# Reading the interface between a nanobody and RsfS

A surface that mixes oily side chains with acidic ones poses a chemical problem: a binder has to cover the nonpolar groups without stranding the charges away from water or a polar partner. This site on ribosomal silencing factor RsfS, from Pseudomonadota, is such a surface, and the binder is a nanobody. All structures and outcomes here come from a structural model, so they are plausible predictions that no experiment has checked.

Target sequence: MPPGEDGLYTLLMDNNALVQLIVDALDDVKGQDIRVYDTTDKTSAFERVIVVSGTSNRQTRALAISAARAVKTAGLPVHGIEGLETGEWVLVDCGSVIVHCMQPAVRDYYNLAELWGPTPMKRPAEPA

Starting nanobody: QLQLVESGGGLVQAGGSLRLSCTASGFTFVMGWFRQGPGKEREFVASIDYYGGPTYYADSVKGRFTISRDNAKNTLYLQMNSLKSEDTAVYYCAARAIPPLPPGVSEEEYSYWGKGTRVTVSS

Structure prediction before any mutation:
Amino acid sequence: MPPGEDGLYTLLMDNNALVQLIVDALDDVKGQDIRVYDTTDKTSAFERVIVVSGTSNRQTRALAISAARAVKTAGLPVHGIEGLETGEWVLVDCGSVIVHCMQPAVRDYYNLAELWGPTPMKRPAEPA
Amino acid sequence: QLQLVESGGGLVQAGGSLRLSCTASGFTFVMGWFRQGPGKEREFVASIDYYGGPTYYADSVKGRFTISRDNAKNTLYLQMNSLKSEDTAVYYCAARAIPPLPPGVSEEEYSYWGKGTRVTVSS
């Protein structure tokens, strides 16, 4: 197994651990309605999708930046971020995990959740 | 980086058919085909979103070309029928991870591009 990008042996983080890392980062920015989908049997291109909402373009951008920063801080690559210029829909490509940060109206209009199945994965959201 | 890899180009006689494929390595809400003929600027051919529609076509290909995608394989297709010599071009797969607000007819709206596959239609 090759070491990580920065010369450290990257933790062999399964998708559940990577999802938890990202979800915690989204919770830190008070992301709303976080849903996690297992896409392993839906496509060969990625294994998990996270959908989260921000109520403004500023919050939606902050959610994406927080997720990307958390992944990078853990020593893992972020393959791309799209949509920062408008903040209506910002996508963070974390390789096996794709994060969609969307304002609620955009999220409802595109209804991406229907693509990946009727039941989202249980996420570790807990009351404060 | 998101990668797009085209295949299926080749030499075909006028009136013939070809099917182009393009496989993407990540989430691509909008995908499209563009083409560049000899001495011409690159032009829009067709586009499709992740839901499989609505589809958009350049007027020059309507009724002859059909765009489709298979999300399980993360693959875009272009079925080209009734080919004409003016269809001779390098065909490019293009993608954007999130939708452009207008239809994806302008190449400025696509963030990722394949290397292209050559289609030559002989008279």

Residues are numbered sequentially along each chain, not by an antibody scheme, and CDR1 to CDR3 are the nanobody's binding loops. Each variant is made from, and compared with, the best design so far, called the reference.

## Variant 1: Y50A/P99V

What happens when Y50A removes a ring from CDR2 and P99V replaces a proline in CDR3?

Result: The pair is predicted to weaken binding greatly. In the reference, binder Tyr50 rests against target Leu115, and binder Pro99 against target Trp89 and Tyr110. The variant cannot be placed reliably on the target, and neither substitution can be singled out as the cause.

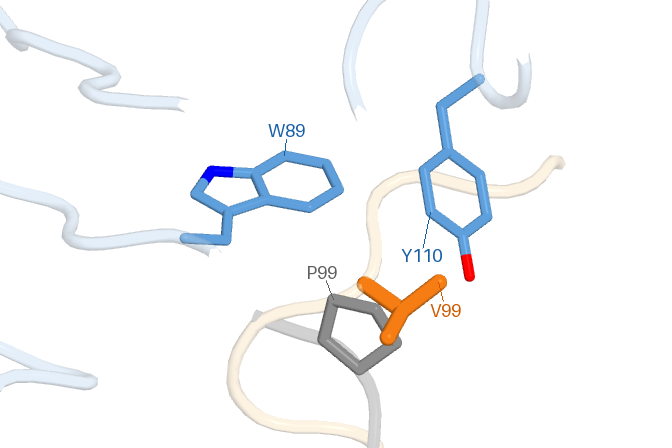
P99V beside target Trp89 and Tyr110, with the old side chain in gray, the new one in orange and target residues in blue. These views use one predicted model apiece and draw its polar contacts as dashes; a bond that most other predictions lack is treated as absent in the text.

## Variant 2: Y50S

How does the nanobody fare with Y50S, which keeps a hydroxyl on a much shorter side chain?

Result: It underperforms in silico. Serine probably cannot reach target Leu115 as the tyrosine ring does, although the modelled complex is too uncertain to show its contacts.

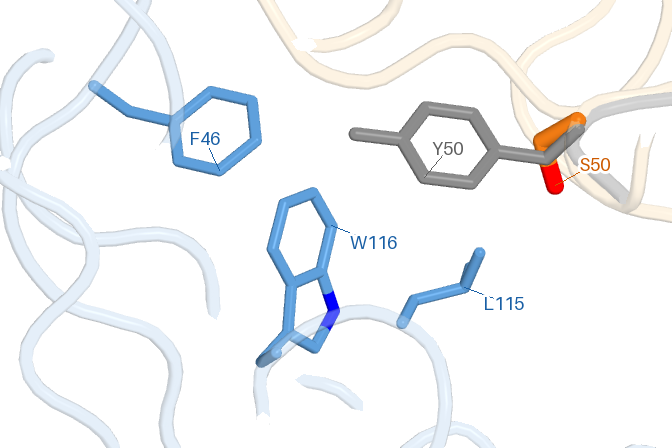
Y50S with target Phe46, Leu115 and Trp116.

## Variant 3: Y51W/P99M

What is the effect of Y51W/P99M, which enlarges a CDR2 ring and puts a flexible side chain in CDR3?

Result: The predicted effect is strongly negative. Binder Tyr51 hydrogen-bonds to the backbone of target Tyr110 and Asn111 and leans on target Leu115, while binder Pro99 meets the target's aromatic rings. No dependable arrangement emerges for the variant. Extra bulk at either position could be responsible.

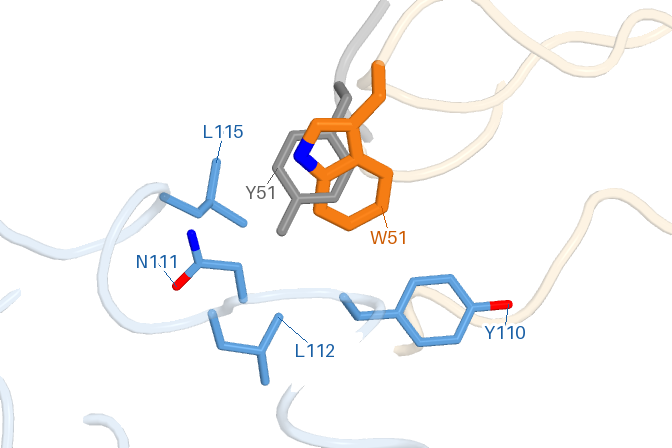
Y51W with target Tyr110, Asn111, Leu112 and Leu115.

## Variant 4: F29L

How does F29L, an exchange of one hydrophobic residue for another in CDR1, compare?

Result: This variant is expected to be a much weaker binder. Binder Phe29 lies against target Trp89, Tyr110 and Leu112, and with leucine the binding geometry becomes uncertain. A broad, flat ring probably fits these aromatic neighbours in a way that a branched chain cannot.

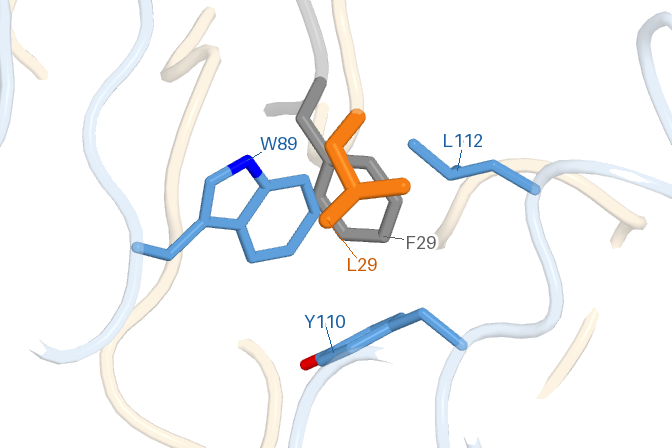
F29L among target Trp89, Tyr110 and Leu112.

## Variant 5: I98L

Does moving a side-chain branch in CDR3, through I98L, make a difference?

Result: Predicted binding is essentially unchanged, and the starting design remains the reference. Binder Ile98 touches Trp89 and Leu91 on a target strand. Leucine keeps those contacts and also reaches target Glu82, suggesting that either isomer covers this patch adequately.

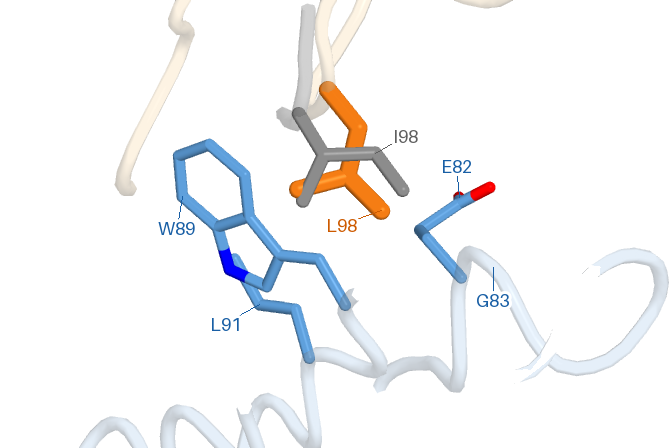
I98L with target Glu82, Gly83, Trp89 and Leu91.

## Variant 6: Y112R

What follows when Y112R places a positive charge at the end of CDR3?

Result: The substitution is predicted to strengthen binding and is carried forward. Binder Tyr112 lies against target Glu82 and hydrogen-bonds to it, whereas arginine forms a salt bridge with that carboxylate. The charges are complementary, but this comparison cannot separate the benefit of adding arginine from that of removing tyrosine.

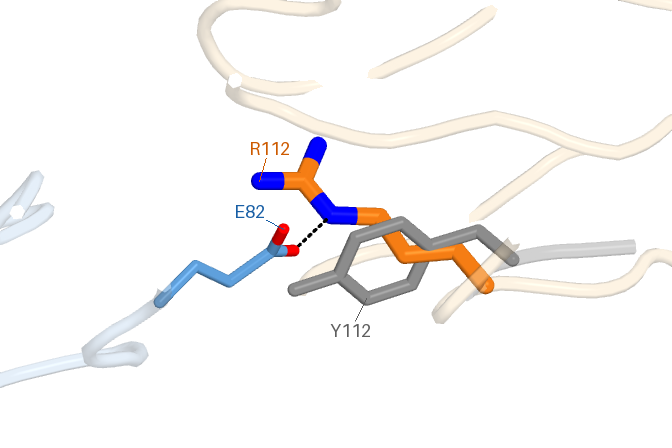
Y112R next to target Glu82.

## Variant 7: F27M

How does the design respond to F27M, which trades a CDR1 ring for a flexible thioether?

Result: It is far inferior by the score. Binder Phe27 nestles among target Phe46, Leu91, His100 and Trp116, of which methionine retains only Phe46 and Leu91. Binder Phe29 also loses target Tyr110, and binder Tyr51 loses its hydrogen bond to target Asn111. The ring seems both to fill a pocket and to position other parts of the interface.

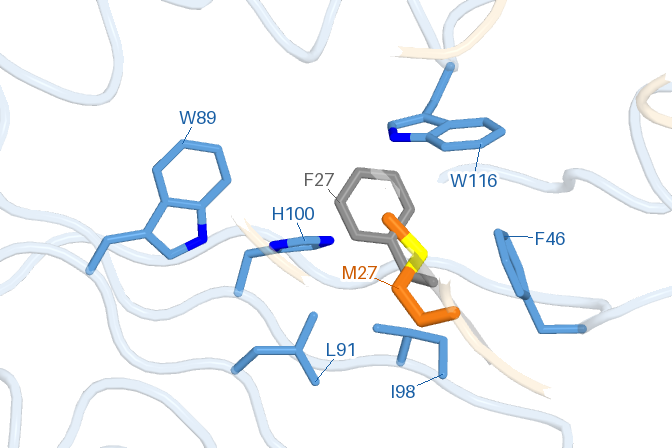
F27M amid target Phe46, Trp89, Leu91, Ile98, His100 and Trp116.

## Variant 8: E109D

What does E109D do by shortening an acidic side chain in CDR3?

Result: The variant outperforms the reference in silico and replaces it. Neither glutamate nor aspartate at binder position 109 makes lasting contact with the target, so the contacts do not explain the gain.

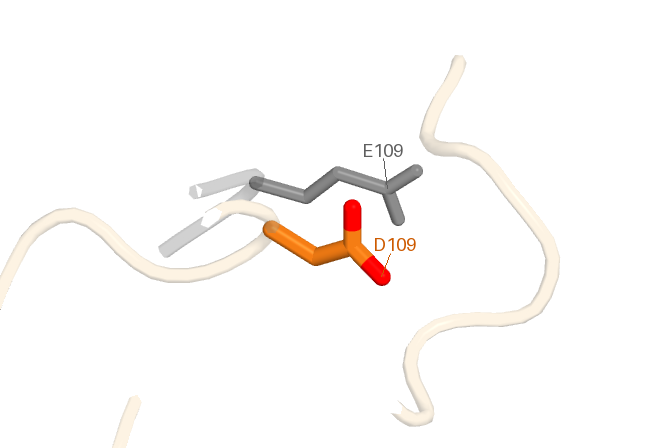
E109D, with no target residue near enough to be drawn.

## Variant 9: P99M

What happens when P99M is made without an accompanying substitution?

Result: Binding is predicted to weaken sharply. Binder Pro99 sits against target Trp89 and Tyr110, and the methionine variant has no trustworthy placement. Proline's compact ring and constrained backbone may both matter. This substitution could account for the loss in variant 3, leaving the effect of Y51W unknown.

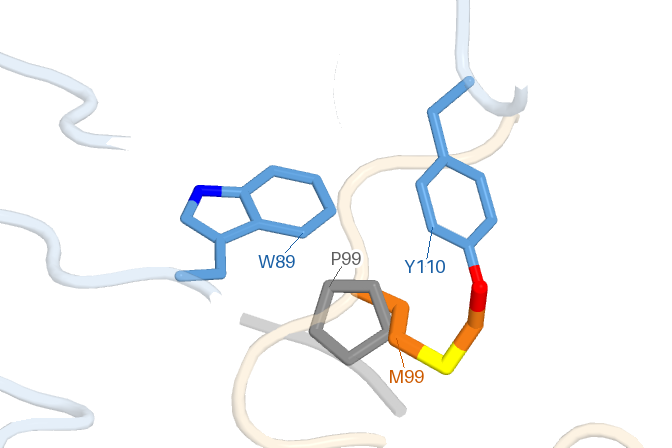
P99M beside target Trp89 and Tyr110.

## Variant 10: Y51F/L101P

What comes of Y51F/L101P, which removes a hydroxyl in CDR2 and adds a proline to CDR3?

Result: The variant is superior by the score, and both substitutions join the reference. Binder Phe51 gives up tyrosine's hydrogen bonds to the backbone of target Tyr110 and Asn111, but contacts target Leu112 as well as Leu115. Binder position 101 has no persistent target contact before or after. Better nonpolar packing or a stiffer loop might help, but the two substitutions are not tested separately.

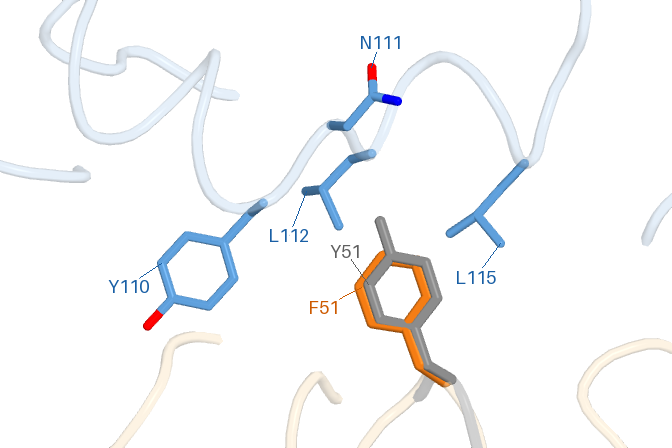
Y51F with target Tyr110, Asn111, Leu112 and Leu115.

## Variant 11: I98Q/P99Y

How does I98Q/P99Y, placing an amide and a phenol side by side in CDR3, affect the design?

Result: A much weaker binder is expected. In the reference, binder Ile98 and Pro99 both touch target Trp89, and the proline also meets target Tyr110. The variant's own contacts cannot be assigned with confidence. Added polarity, added bulk or the loss of proline could each contribute.

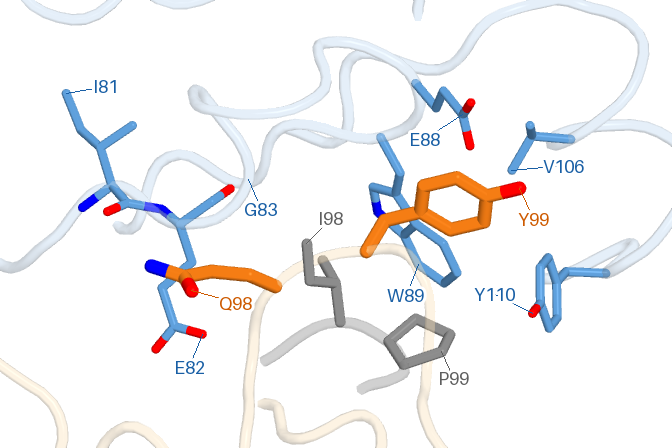
I98Q/P99Y laid onto the reference's pose, with target Ile81, Glu82, Gly83, Glu88, Trp89, Val106 and Tyr110.

## Variant 12: G26L

What is the effect of giving a CDR1 glycine a hydrophobic side chain with G26L?

Result: The variant underperforms badly in silico. Binder Gly26 only grazes target Ala45, Phe46, Asp93 and Ile98. Leucine gains no real packing, merely brushing target Ala45 and Asp93. Such light contacts explain little, though the loop may need glycine's backbone freedom next to binder Phe27.

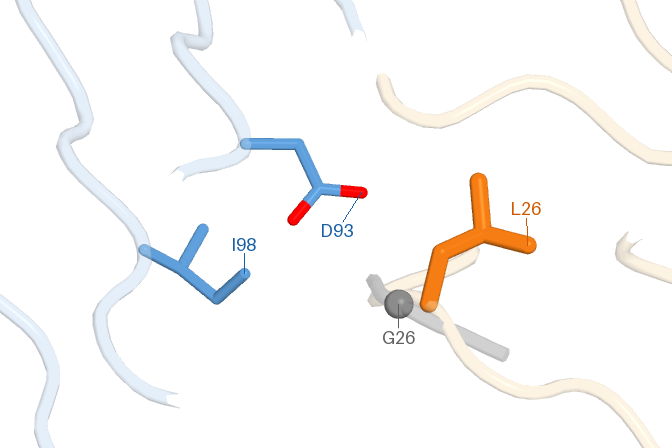
G26L near target Asp93 and Ile98.

## Variant 13: A97N

How does A97N, a larger and more polar residue in CDR3, compare with the reference?

Result: Its predicted effect is strongly negative. Binder Ala97 fits against target Glu82 and Leu91, and its backbone hydrogen-bonds to that glutamate. Asparagine only skims target Glu82, Leu91 and Asp93, and the nanobody shifts. Binder Pro99 gains target Leu91, but it and binder Phe29 lose target Tyr110, while binder Ile98 loses target Trp89. The likely reading is that asparagine is too large for this space.

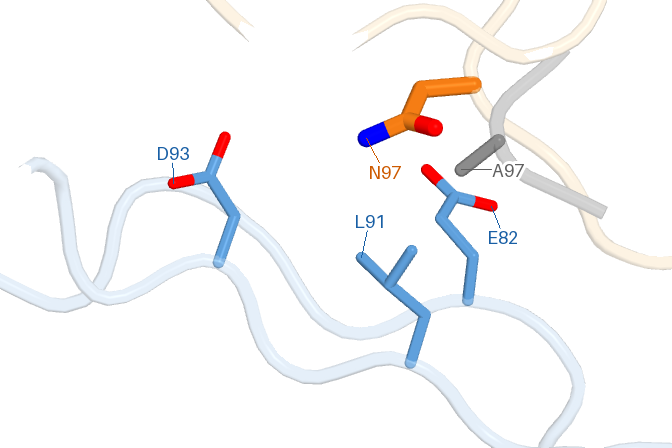
A97N with target Glu82, Leu91 and Asp93.

## Variant 14: F27H

What happens when F27H keeps an aromatic ring in CDR1 but makes it smaller and polar?

Result: This is predicted to weaken binding greatly. Histidine retains phenylalanine's contacts with target Phe46, Leu91, His100 and Trp116 and adds target Ile98, although binder Phe51 loses target Leu112. Burying polar ring nitrogens in a largely oily pocket is probably costly. Together with F27M, this suggests that both shape and nonpolar character count.

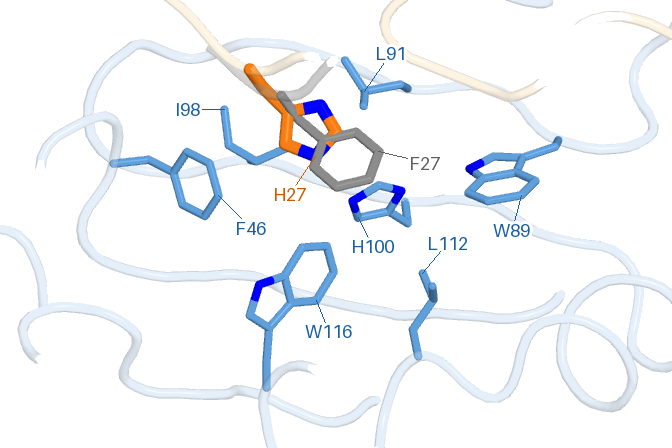
F27H amid target Phe46, Trp89, Leu91, Ile98, His100, Leu112 and Trp116.

## Variant 15: R112G

What does R112G do by removing the side chain at the end of CDR3?

Result: The two designs are about level by the score, and the reference keeps arginine. The salt bridge to target Glu82 disappears, and glycine makes no stable contact in its place. That bridge therefore seems dispensable, and the gain in variant 6 may owe more to the removal of tyrosine.

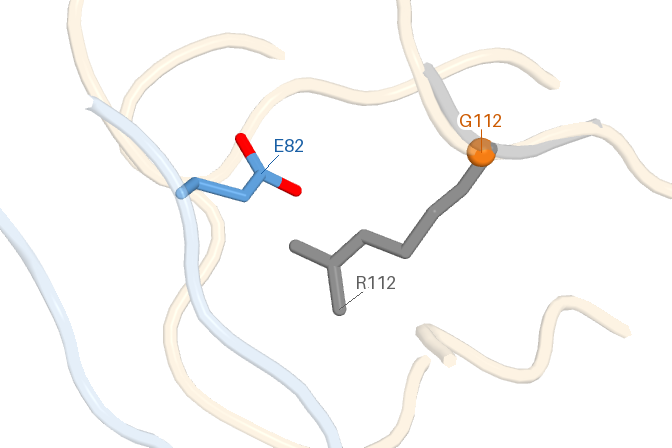
R112G next to target Glu82.

## Variant 16: Y50H

How does Y50H, replacing a phenol with an imidazole in CDR2, turn out?

Result: The variant is inferior by the score. Histidine touches target Leu115 just as tyrosine does, but its smaller, more polar ring probably covers the leucine less well. The loss with serine fits the same preference for a broad ring.

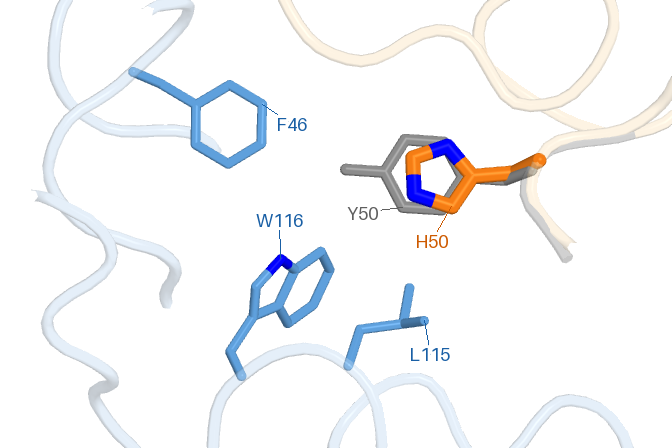
Y50H with target Phe46, Leu115 and Trp116.

## Variant 17: P99D

What follows when P99D introduces a negative charge into CDR3?

Result: The design is expected to be a far weaker binder. Aspartate keeps proline's contact with target Tyr110 and adds a hydrogen bond to it, but loses target Trp89. The salt bridge from binder Arg112 to target Glu82 also goes. The new hydrogen bond apparently cannot make up for proline's packing and its hold on the loop's shape.

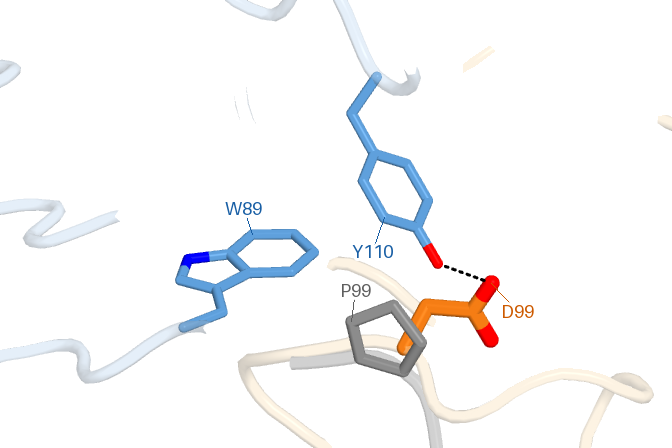
P99D beside target Trp89 and Tyr110.

## What RsfS asks of a binder

The best design in the series is variant 10, which carries Y51F/L101P/E109D/Y112R and is predicted to bind far more strongly than the starting nanobody.

Final sequence: QLQLVESGGGLVQAGGSLRLSCTASGFTFVMGWFRQGPGKEREFVASIDYFGGPTYYADSVKGRFTISRDNAKNTLYLQMNSLKSEDTAVYYCAARAIPPPPPGVSEEDYSRWGKGTRVTVSS

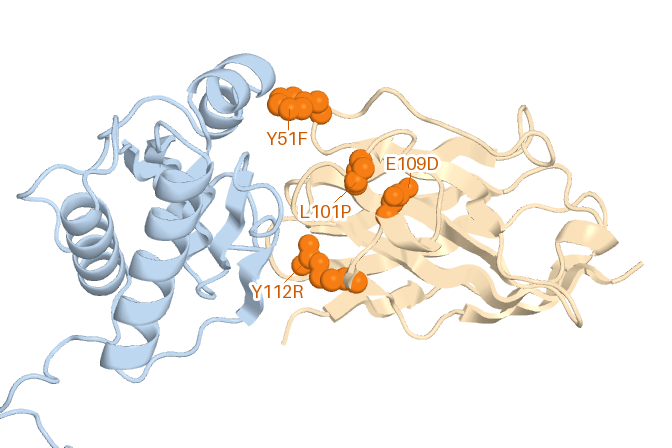
The final complex, with the target in pale blue, the binder in pale orange and the side chains that differ from the start as orange spheres.

The predictions favor an interface built on rings. Binder Phe27 fills the pocket formed by target Phe46, Leu91, His100 and Trp116, while binder Phe29 and Pro99 cover target Trp89 and Tyr110. In CDR2, Tyr50 and Phe51 rest on target Leu115, with Phe51 also reaching target Leu112. Around these rings, the favored binder residues are glycine at 26, a small alanine at 97 and either isoleucine or leucine at 98.

Polar contacts complete the modelled interface. Binder Arg96 pairs with target Glu85, and the backbone of binder Asn71 and Ala72 hydrogen-bonds to the target loop at Thr43 and Ser44, though no variant tests these positions. Target Glu82 engages binder Ser111, Arg112 and the Ala97 backbone, yet glycine serves about as well as arginine at 112.

The predictions argue against replacing binder Pro99, adding bulk at binder positions 26 or 97, and exchanging the rings at 27, 29 or 50 for smaller, more flexible or more polar side chains. They favor preserving close nonpolar fit over trading it for an extra hydrogen bond.